Q: The target is a putative tail fiber assembly protein from Enterobacterales, or possibly one domain of it: MVRSQKCELMKTPFTSAQWQQQAGYEKQHLMGVAKEHIASLQYAVDLKMATDEEQAALAEWKKYCVLLNRVDCSAAPDIQWPELPS

The starting nanobody, numbered sequentially along its chain, is: QVQLQESGGGLVQAGGSLRLSCAASGRTYSISAMGWFRQAPGKEREFVATIMRFLGLPYYTDSVKGRFTISRDNAKNTVYLQMNSLKPDDTAVYYCAAMVGLRRDLDSEEAYDYWGQGTQVTVSS

Modelled complex:
Amino acid sequence: MVRSQKCELMKTPFTSAQWQQQAGYEKQHLMGVAKEHIASLQYAVDLKMATDEEQAALAEWKKYCVLLNRVDCSAAPDIQWPELPS
Amino acid sequence: QVQLQESGGGLVQAGGSLRLSCAASGRTYSISAMGWFRQAPGKEREFVATIMRFLGLPYYTDSVKGRFTISRDNAKNTVYLQMNSLKPDDTAVYYCAAMVGLRRDLDSEEAYDYWGQGTQVTVSS
């Protein structure tokens, strides 16, 4: 027997294509944000001006970028988005 | 690291209209959807409406469909709730909420990561 979870998933009027398109735009946007953070932090490291906090942030954003690149938008809306850097 | 500030609440007679605003500030790049919940005295907080950031697709609870319109100004990171044909049953504190990372449970409180302080809407008969 079909559970109530299936009924709840069909609550919204949105198609699979709309969910996937929204997820695609979100992934593209967040990749851009991550790359901007990484670039500026990498300059601080390259110039030997980085604080301990900046080095830690760089590592966190690089990890986020790797995980985000692996996100499969065809699984929308059932995507496990990587945790944002703190 | 996201702050939400509601405005536009007040006292209005039944049949009237109000427009709520919610401005997001801080790390707003992370927001995937913004919406509204409301809590009447002695009741649980309930979903009202939400809108997706990129496609601008709105979703409404049945009791407000056709009367309320949610919209988003992407440049200002602000969402609006236009409330028309107000009824005494719409009396509540209205909370703005923001979702980080799009999830299917658009009407669930647990899907929203940041919350405003609320704005009172009172509809007199």
């Amino acid at each position: 027997m079909v559970r109530s979870q299936k009924c709840e998933l069909m609550k919204t009027p949105f198609t699979s294509a709309q969910w996937q398109q929204q997820a695609g735009y979100e992934k593209q946007h967040l990749m851009g944000v991550a790359k901007e953070h990484i670039a500026s932090l990498q300059y601080a490291v390259d110039l030997k001006m980085a604080t301990d906090e900046e080095q830690a942030a760089l590592a966190e954003w690089k990890k986020y970028c790797v995980l985000l690149n692996r996100v499969d938008c065809s699984a929308a809306p059932d995507i496990q988005w990587p945790e944002l850097p703190s | 690291q996201v702050q939400l500030q509601e405005s536009g609440g007040g006292l209005v007679q039944a049949g009237g209209s109000l427009r709520l605003s919610c401005a997001a500030s801080g790390r707003t790049y992370s927001i995937s959807a913004m919406g509204w919940f409301r809590q009447a005295p002695g009741k649980e907080r309930e979903f009202v409406a939400t809108i997706m950031r990129f496609l601008g697709l709105p979703y409404y609870t049945d009791s407000v469909k056709g009367r309320f319109t949610i919209s988003r100004d992407n440049a200002k990171n602000t969402v609006y709730l236009q409330m028309n044909s107000l009824k005494p049953d719409d009396t509540a504190v209205y909370y703005c909420a923001a979702m980080v990372g799009l999830r299917r449970d658009l009407d669930s409180e647990e899907a929203y990561d940041y919350w405003g302080q609320g704005t009172q809407v009172t509809v007199s008969s």

A: All structures and binding outcomes here are computed predictions, not measurements.

Q: Would p.Tyr29Leu, p.Leu57Glu and p.Gly101Trp together strengthen the binder's grip?

A: No, the predicted grip is far weaker. In the starting binder, Tyr29 in CDR1 lies against target Val33, His37 and Trp61, Leu57 in CDR2 meets target Phe14 and Gln18, and Gly101 in CDR3 grazes the surface. The candidate has no reliable placement, so no single replacement can be blamed.

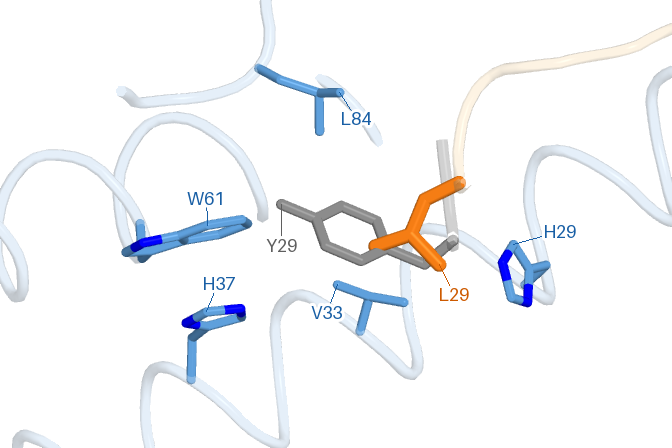
The p.Tyr29Leu site near target His29, Val33, His37 and Trp61, with the old side chain gray, the new one orange and target residues blue. These views use one predicted model apiece and draw its polar contacts as dashes; the text counts only contacts that most of the models share.

Q: Is binding lost with p.Leu102Gly and p.Arg104Tyr, both in CDR3?

A: Yes, predicted binding declines. Glycine gives up leucine's packing on target Trp19 and Gln22 and a backbone hydrogen bond to Glu26. Tyrosine finds new contacts, including target Gln5 and Glu8, but cannot keep arginine's salt bridge to Asp78. Either loss could matter.

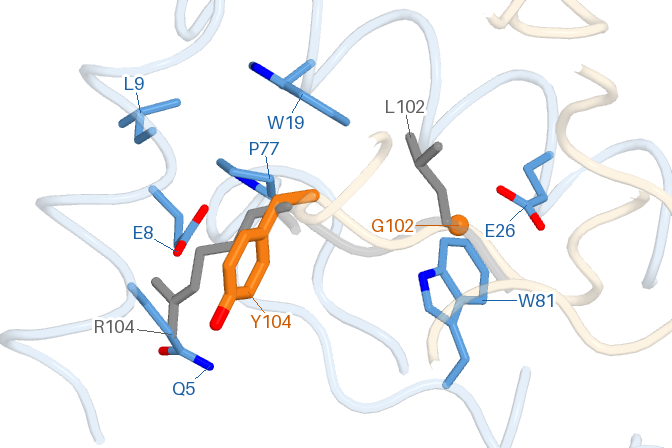
The p.Leu102Gly and p.Arg104Tyr sites with target Gln5, Glu8, Trp19, Glu26, Pro77 and Trp81.

Q: Is binding preserved with p.Tyr59Arg, p.Arg104Glu and p.Asp107Pro?

A: No, it is predicted to fall sharply, with no dependable pose. The binder's Tyr59 normally covers target Thr12, Pro13 and Phe14, while its Asp107 has no stable contact. Glutamate at 104 might repel target Asp78, though this candidate cannot isolate that effect.

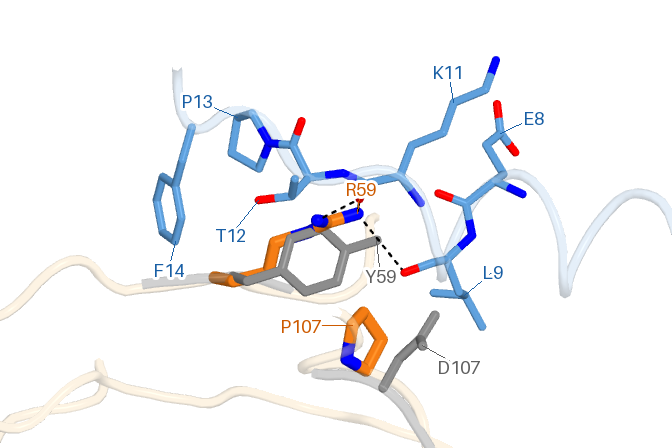
The p.Tyr59Arg and p.Asp107Pro sites with target Thr12, Pro13 and Phe14.

Q: What does p.Ser32Asn in CDR1 do to affinity?

A: It lowers predicted affinity. Serine only brushes target Gln22 and Glu26, whereas asparagine hydrogen-bonds to the first and packs against the second. However, the binder loses Met52's contact with target Trp19 and Leu102's backbone bond to Trp81, suggesting that the larger side chain disturbs the surrounding fit.

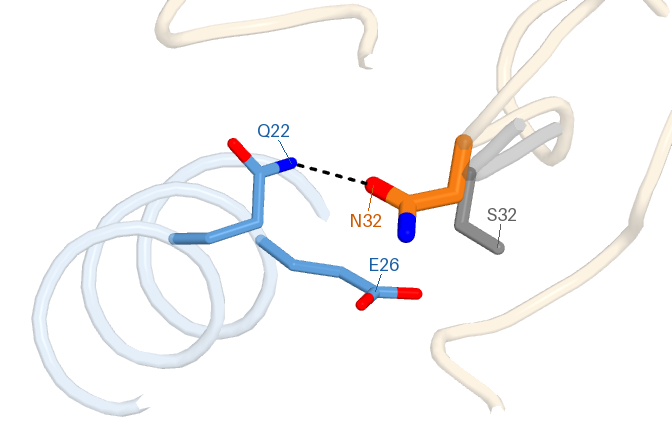
The p.Ser32Asn site with target Gln22 and Glu26.

Q: Following p.Arg27Lys, p.Leu55Asn and p.Leu102Glu, how does the candidate compare with the working design, still the starting sequence?

A: It is predicted to bind far worse, and its position is uncertain. The original Arg27 bonds to the backbone of target Pro85 and Ser86, and both leucines lie against the helix carrying Gln22. Making them polar may sacrifice that packing, and glutamate would sit near target Glu26.

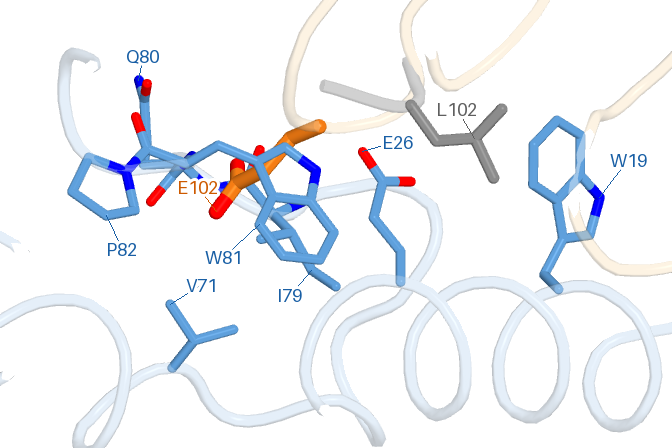
The p.Leu102Glu variant laid onto the earlier design's pose, with target Trp19, Glu26 and Trp81.

Q: Would p.Tyr29Asp, p.Ala33Phe and p.Leu106Ile strengthen the grip?

A: Yes, predicted binding strengthens, and this becomes the working design. Aspartate drops tyrosine's contacts with target His37 and Trp61 but hydrogen-bonds to His29. Phenylalanine reaches target Phe14 and Trp19, where alanine had no lasting contact. Isoleucine keeps leucine's hold on those same rings and adds Pro13. Fuller coverage of this hydrophobic patch plausibly helps, but the credit is shared.

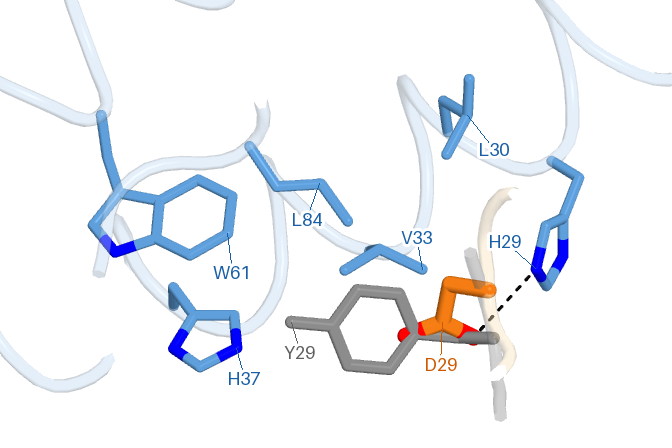
The p.Tyr29Asp site with target His29, Val33, His37 and Trp61.

Q: Is binding lost with p.Pro58Leu in CDR2?

A: No, predicted binding is about the same. Both side chains merely skim target Phe14, so the working design keeps proline.

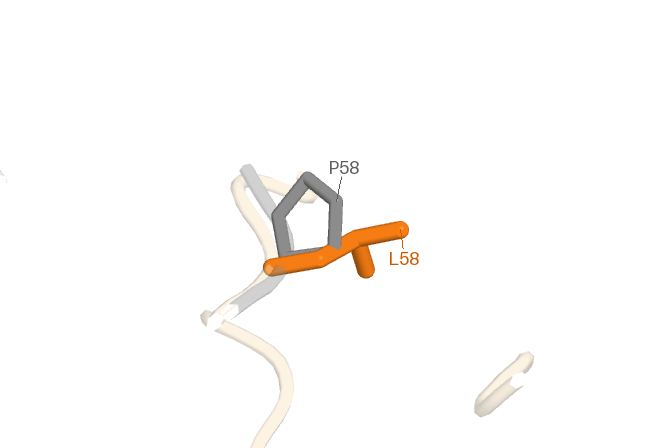
The p.Pro58Leu site, with no target residue close enough to draw.

Q: Is binding preserved with p.Arg27Trp, p.Phe54Asn and p.Leu57Val?

A: No, predicted binding is greatly reduced, and no trustworthy pose emerges. The binder's Phe54 normally spreads across target Gln22, Tyr25, Glu26 and His29, a surface asparagine could hardly cover. Valine also has less reach toward target Phe14, and tryptophan may forfeit arginine's bond to the Pro85 backbone.

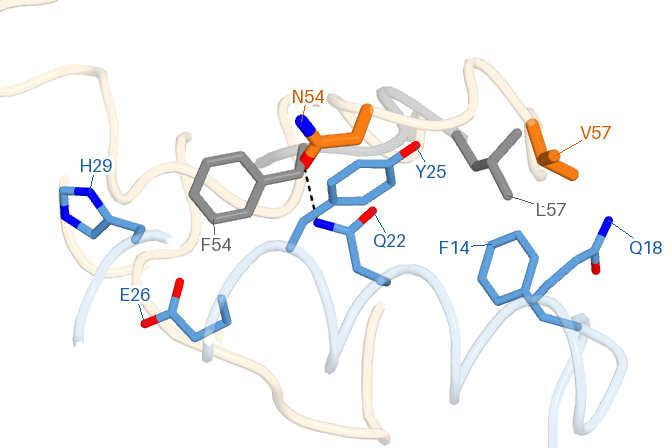
The p.Phe54Asn and p.Leu57Val sites with target Phe14, Gln18, Gln22, Tyr25, Glu26 and His29.

Q: What do p.Val100Arg and p.Gly101Tyr do to affinity?

A: They raise predicted affinity, and both enter the working design. These CDR3 positions previously offered almost no contact. Arginine now forms a salt bridge with target Glu83, while tyrosine rests on Leu30 and Trp81 and hydrogen-bonds to the Leu84 backbone. The binder's Ser32 and Leu102 also gain bonds to target Glu26. The pair appears to supply both the charge and the ring this region suits.

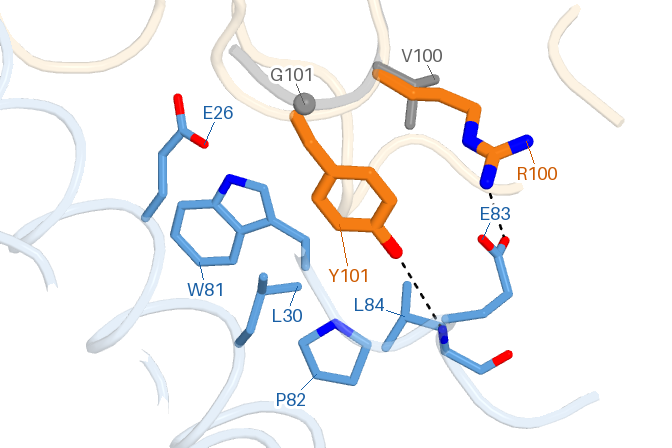
The p.Val100Arg and p.Gly101Tyr sites with target Glu26, Leu30, Trp81, Glu83 and Leu84.

Q: Following p.Ser108Glu, how does the candidate compare with the working design?

A: It is predicted to bind comparably. Neither residue at this CDR3 position engages the target consistently, and serine stays.

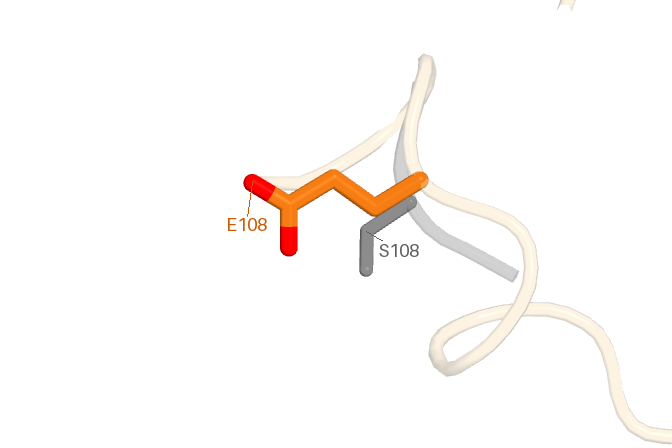
The p.Ser108Glu site, with no target residue close enough to draw.

Q: Would p.Met52Ser in CDR2 strengthen the grip?

A: Yes, the modelled grip strengthens, and serine is carried forward. Methionine packs against target Phe14 and Gln22; serine leaves Phe14 and adds a hydrogen bond to Gln22. The binder's backbone bond to Gln22 shifts from Phe54 to Arg53, Tyr101 reaches target Glu83, and Leu102 regains its bond to Trp81. A small polar side chain seems to let the loops settle better, despite some lost packing.

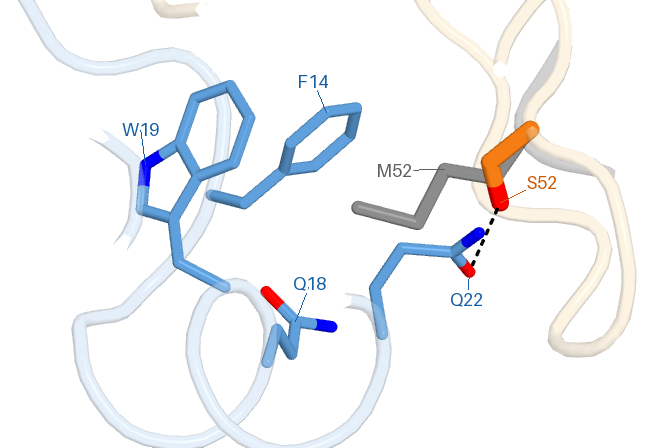
The p.Met52Ser site with target Phe14, Gln18, Trp19 and Gln22.

Q: Is binding lost with p.Leu102Val?

A: Yes, predicted binding declines. Valine keeps the backbone bonds and still touches target Trp19, Ala23 and Trp81, but no longer meets Gln22. The binder's Ser32 and Arg53 also lose their hydrogen bonds. Leucine's extra length probably fills this site better.

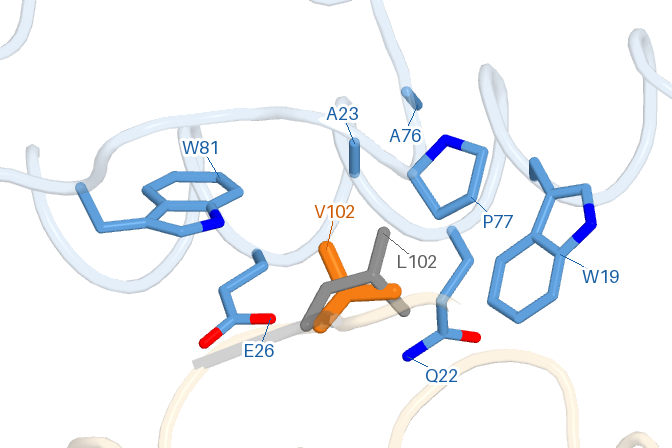
The p.Leu102Val site with target Trp19, Gln22, Ala23, Glu26 and Trp81.

Q: Is binding preserved with p.Ser30Phe in CDR1?

A: No, it is reduced in the prediction. Phenylalanine packs on target Leu30 and Leu84, which serine hardly reaches. But the binder's Tyr101 loses its own contact with Leu30, and Asp29 and Arg53 lose hydrogen bonds. The new ring may be competing for a surface already in use.

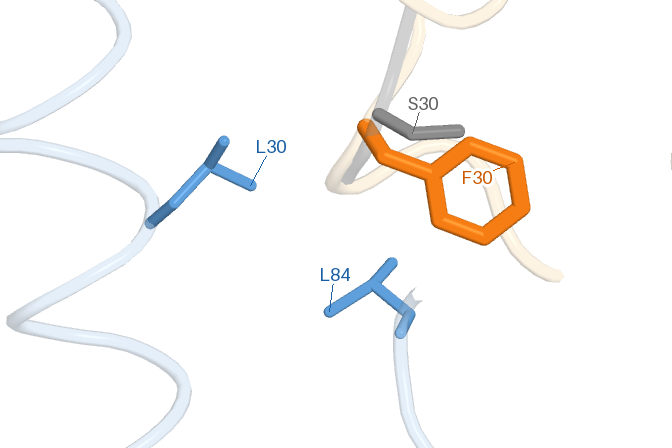
The p.Ser30Phe site with target Leu30 and Leu84.

Q: What do p.Arg100Tyr, p.Leu102Trp and p.Arg104Met do to affinity?

A: They lower predicted affinity steeply. Removing the arginines eliminates the salt bridges to target Glu83 and Asp78. Tryptophan adds contact with target Pro77 but lacks leucine's backbone bonds to Glu26 and Trp81. Extra hydrophobic bulk apparently cannot offset these combined losses.

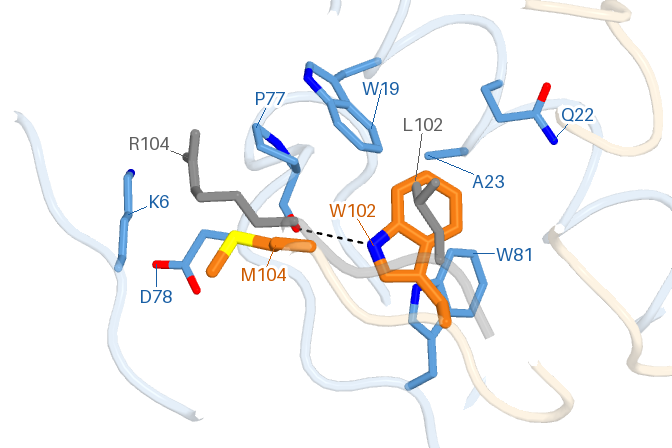
The p.Leu102Trp and p.Arg104Met sites with target Trp19, Gln22, Ala23, Pro77, Asp78 and Trp81.

Q: Following p.Ser30Arg, p.Ser52Gly and p.Tyr101Ser, how does the candidate compare with the working design?

A: It is predicted to bind far worse. Glycine cannot make serine's side-chain bond to target Gln22, and serine at 101 abandons all of tyrosine's contacts. Arginine reaches target Leu30, Trp81 and Leu84, but seemingly does not make up the difference.

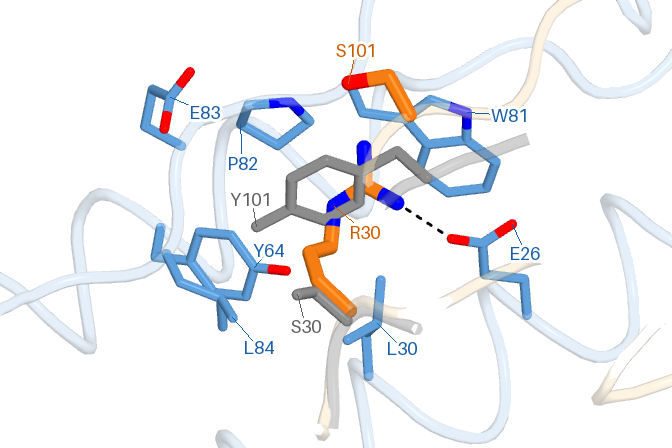
The p.Ser30Arg and p.Tyr101Ser sites with target Leu30, Trp81, Glu83 and Leu84.

Q: Would p.Ser30Arg, p.Ser32Asn and p.Ile106Leu strengthen the grip?

A: No, the predicted grip weakens greatly. Arginine adds a bond to the target's Pro85 backbone, asparagine retains serine's bond to Glu26, and leucine touches the same residues as isoleucine. Elsewhere, the binder's Asp29 and Arg53 lose hydrogen bonds. Crowding in CDR1 is possible, but the contacts do not explain so large a drop.

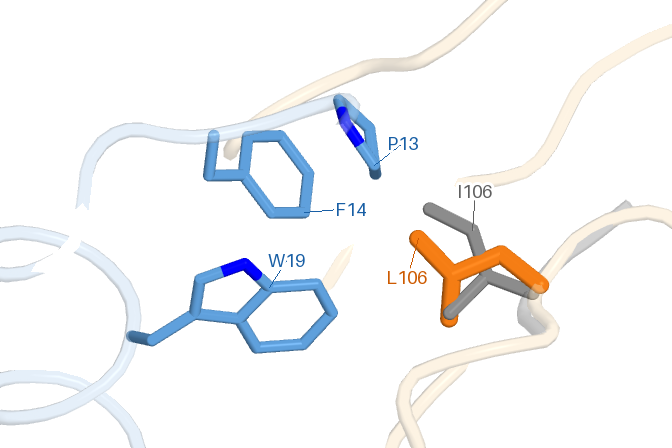
The p.Ile106Leu site with target Pro13, Phe14 and Trp19.

Q: Is binding lost with p.Ser52Leu?

A: Yes, computed binding declines. Leucine touches target Phe14 but cannot hydrogen-bond to Gln22 through its side chain. The surrounding contacts largely revert to those seen with methionine, supporting the idea that this position suits something small and polar.

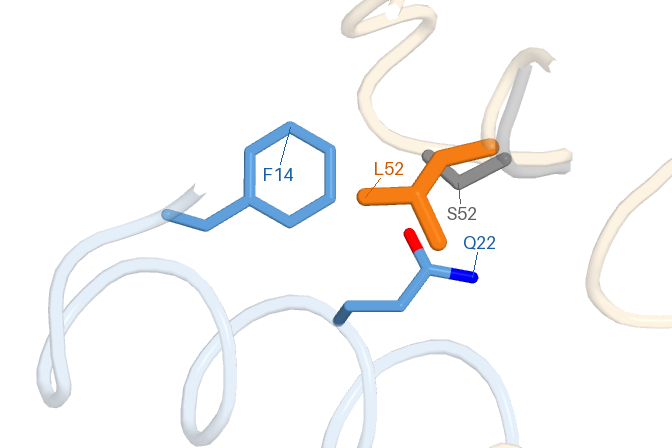
The p.Ser52Leu site with target Phe14 and Gln22.

Q: Is binding preserved with p.Asp29Ser and p.Ser52Thr?

A: No, predicted binding is reduced. Position 29 now bonds to target His29 through a backbone contact. Threonine keeps the bond to target Gln22 and adds contact with Phe14, while the binder's Arg53 loses its backbone bond and Ile106 leaves target Trp19. Even one extra methyl group may be unwelcome, although the replacement at 29 could be responsible.

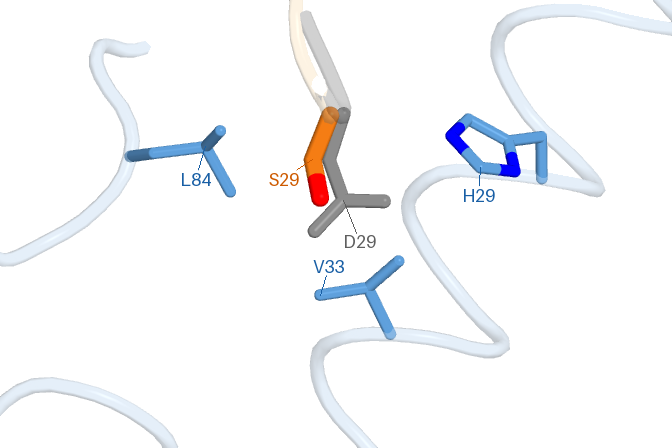
The p.Asp29Ser site with target His29 and Val33.

Q: What do p.Phe33Lys, p.Tyr59Asn and p.Arg104Gly do to affinity?

A: They lower predicted affinity markedly. Lysine trades packing on target Phe14 and Trp19 for a hydrogen bond to Gln22. Asparagine still touches target Pro13, as tyrosine does, but glycine loses the Asp78 salt bridge. The lost ring packing and charge pairing are both plausible causes.

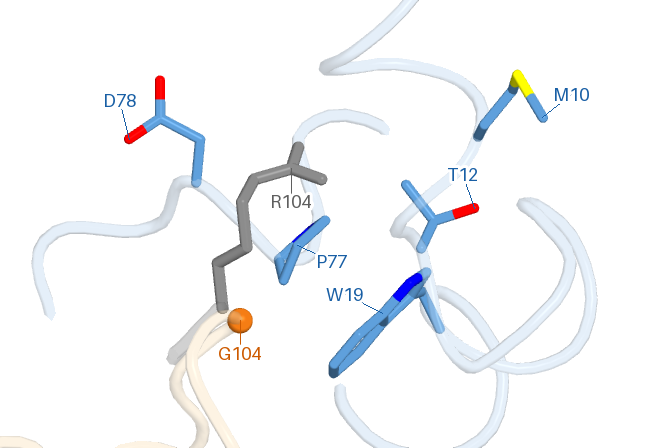
The p.Arg104Gly site with target Trp19, Pro77 and Asp78.

Q: Which design is best overall?

A: The one carrying p.Tyr29Asp, p.Ala33Phe, p.Met52Ser, p.Val100Arg, p.Gly101Tyr and p.Leu106Ile. It has a confidently modelled interface and is predicted to bind far better than the start: QVQLQESGGGLVQAGGSLRLSCAASGRTDSISFMGWFRQAPGKEREFVATISRFLGLPYYTDSVKGRFTISRDNAKNTVYLQMNSLKPDDTAVYYCAAMRYLRRDIDSEEAYDYWGQGTQVTVSS

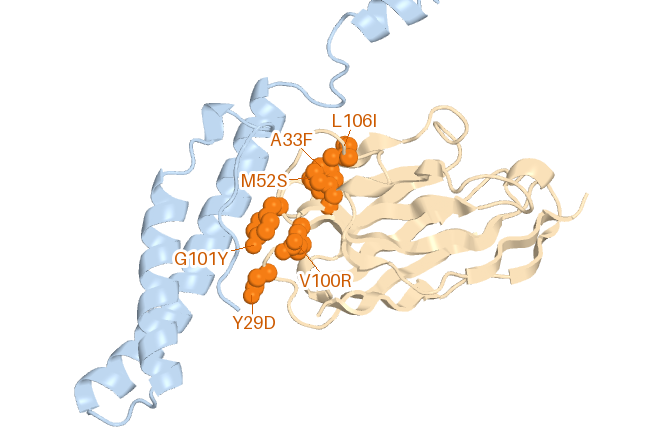
The whole final complex, with the target pale blue, the binder pale orange and side chains that differ from the start as orange spheres.

Q: What does this target want from a binder?

A: The predictions favor hydrophobic coverage of target Pro13, Phe14 and Trp19, shared among the binder's Phe33, Leu57, Tyr59 and Ile106, with Phe54 and Leu55 lying along the helix around target Tyr25. They favor leucine at 102, against target Trp19 and Trp81, and tyrosine at 101, against Leu30 and Trp81. Arginines at 100 and 104 pair with target Glu83 and Asp78, while small polar side chains at 29, 32 and 52 bond to target His29, Glu26 and Gln22.

They argue against enlarging the binder's serines at 30, 32 and 52 or shortening Leu102, even where a replacement adds contacts of its own. Removing the CDR3 arginines or making hydrophobic contact residues polar also looks unfavorable, though that evidence comes only from combined replacements.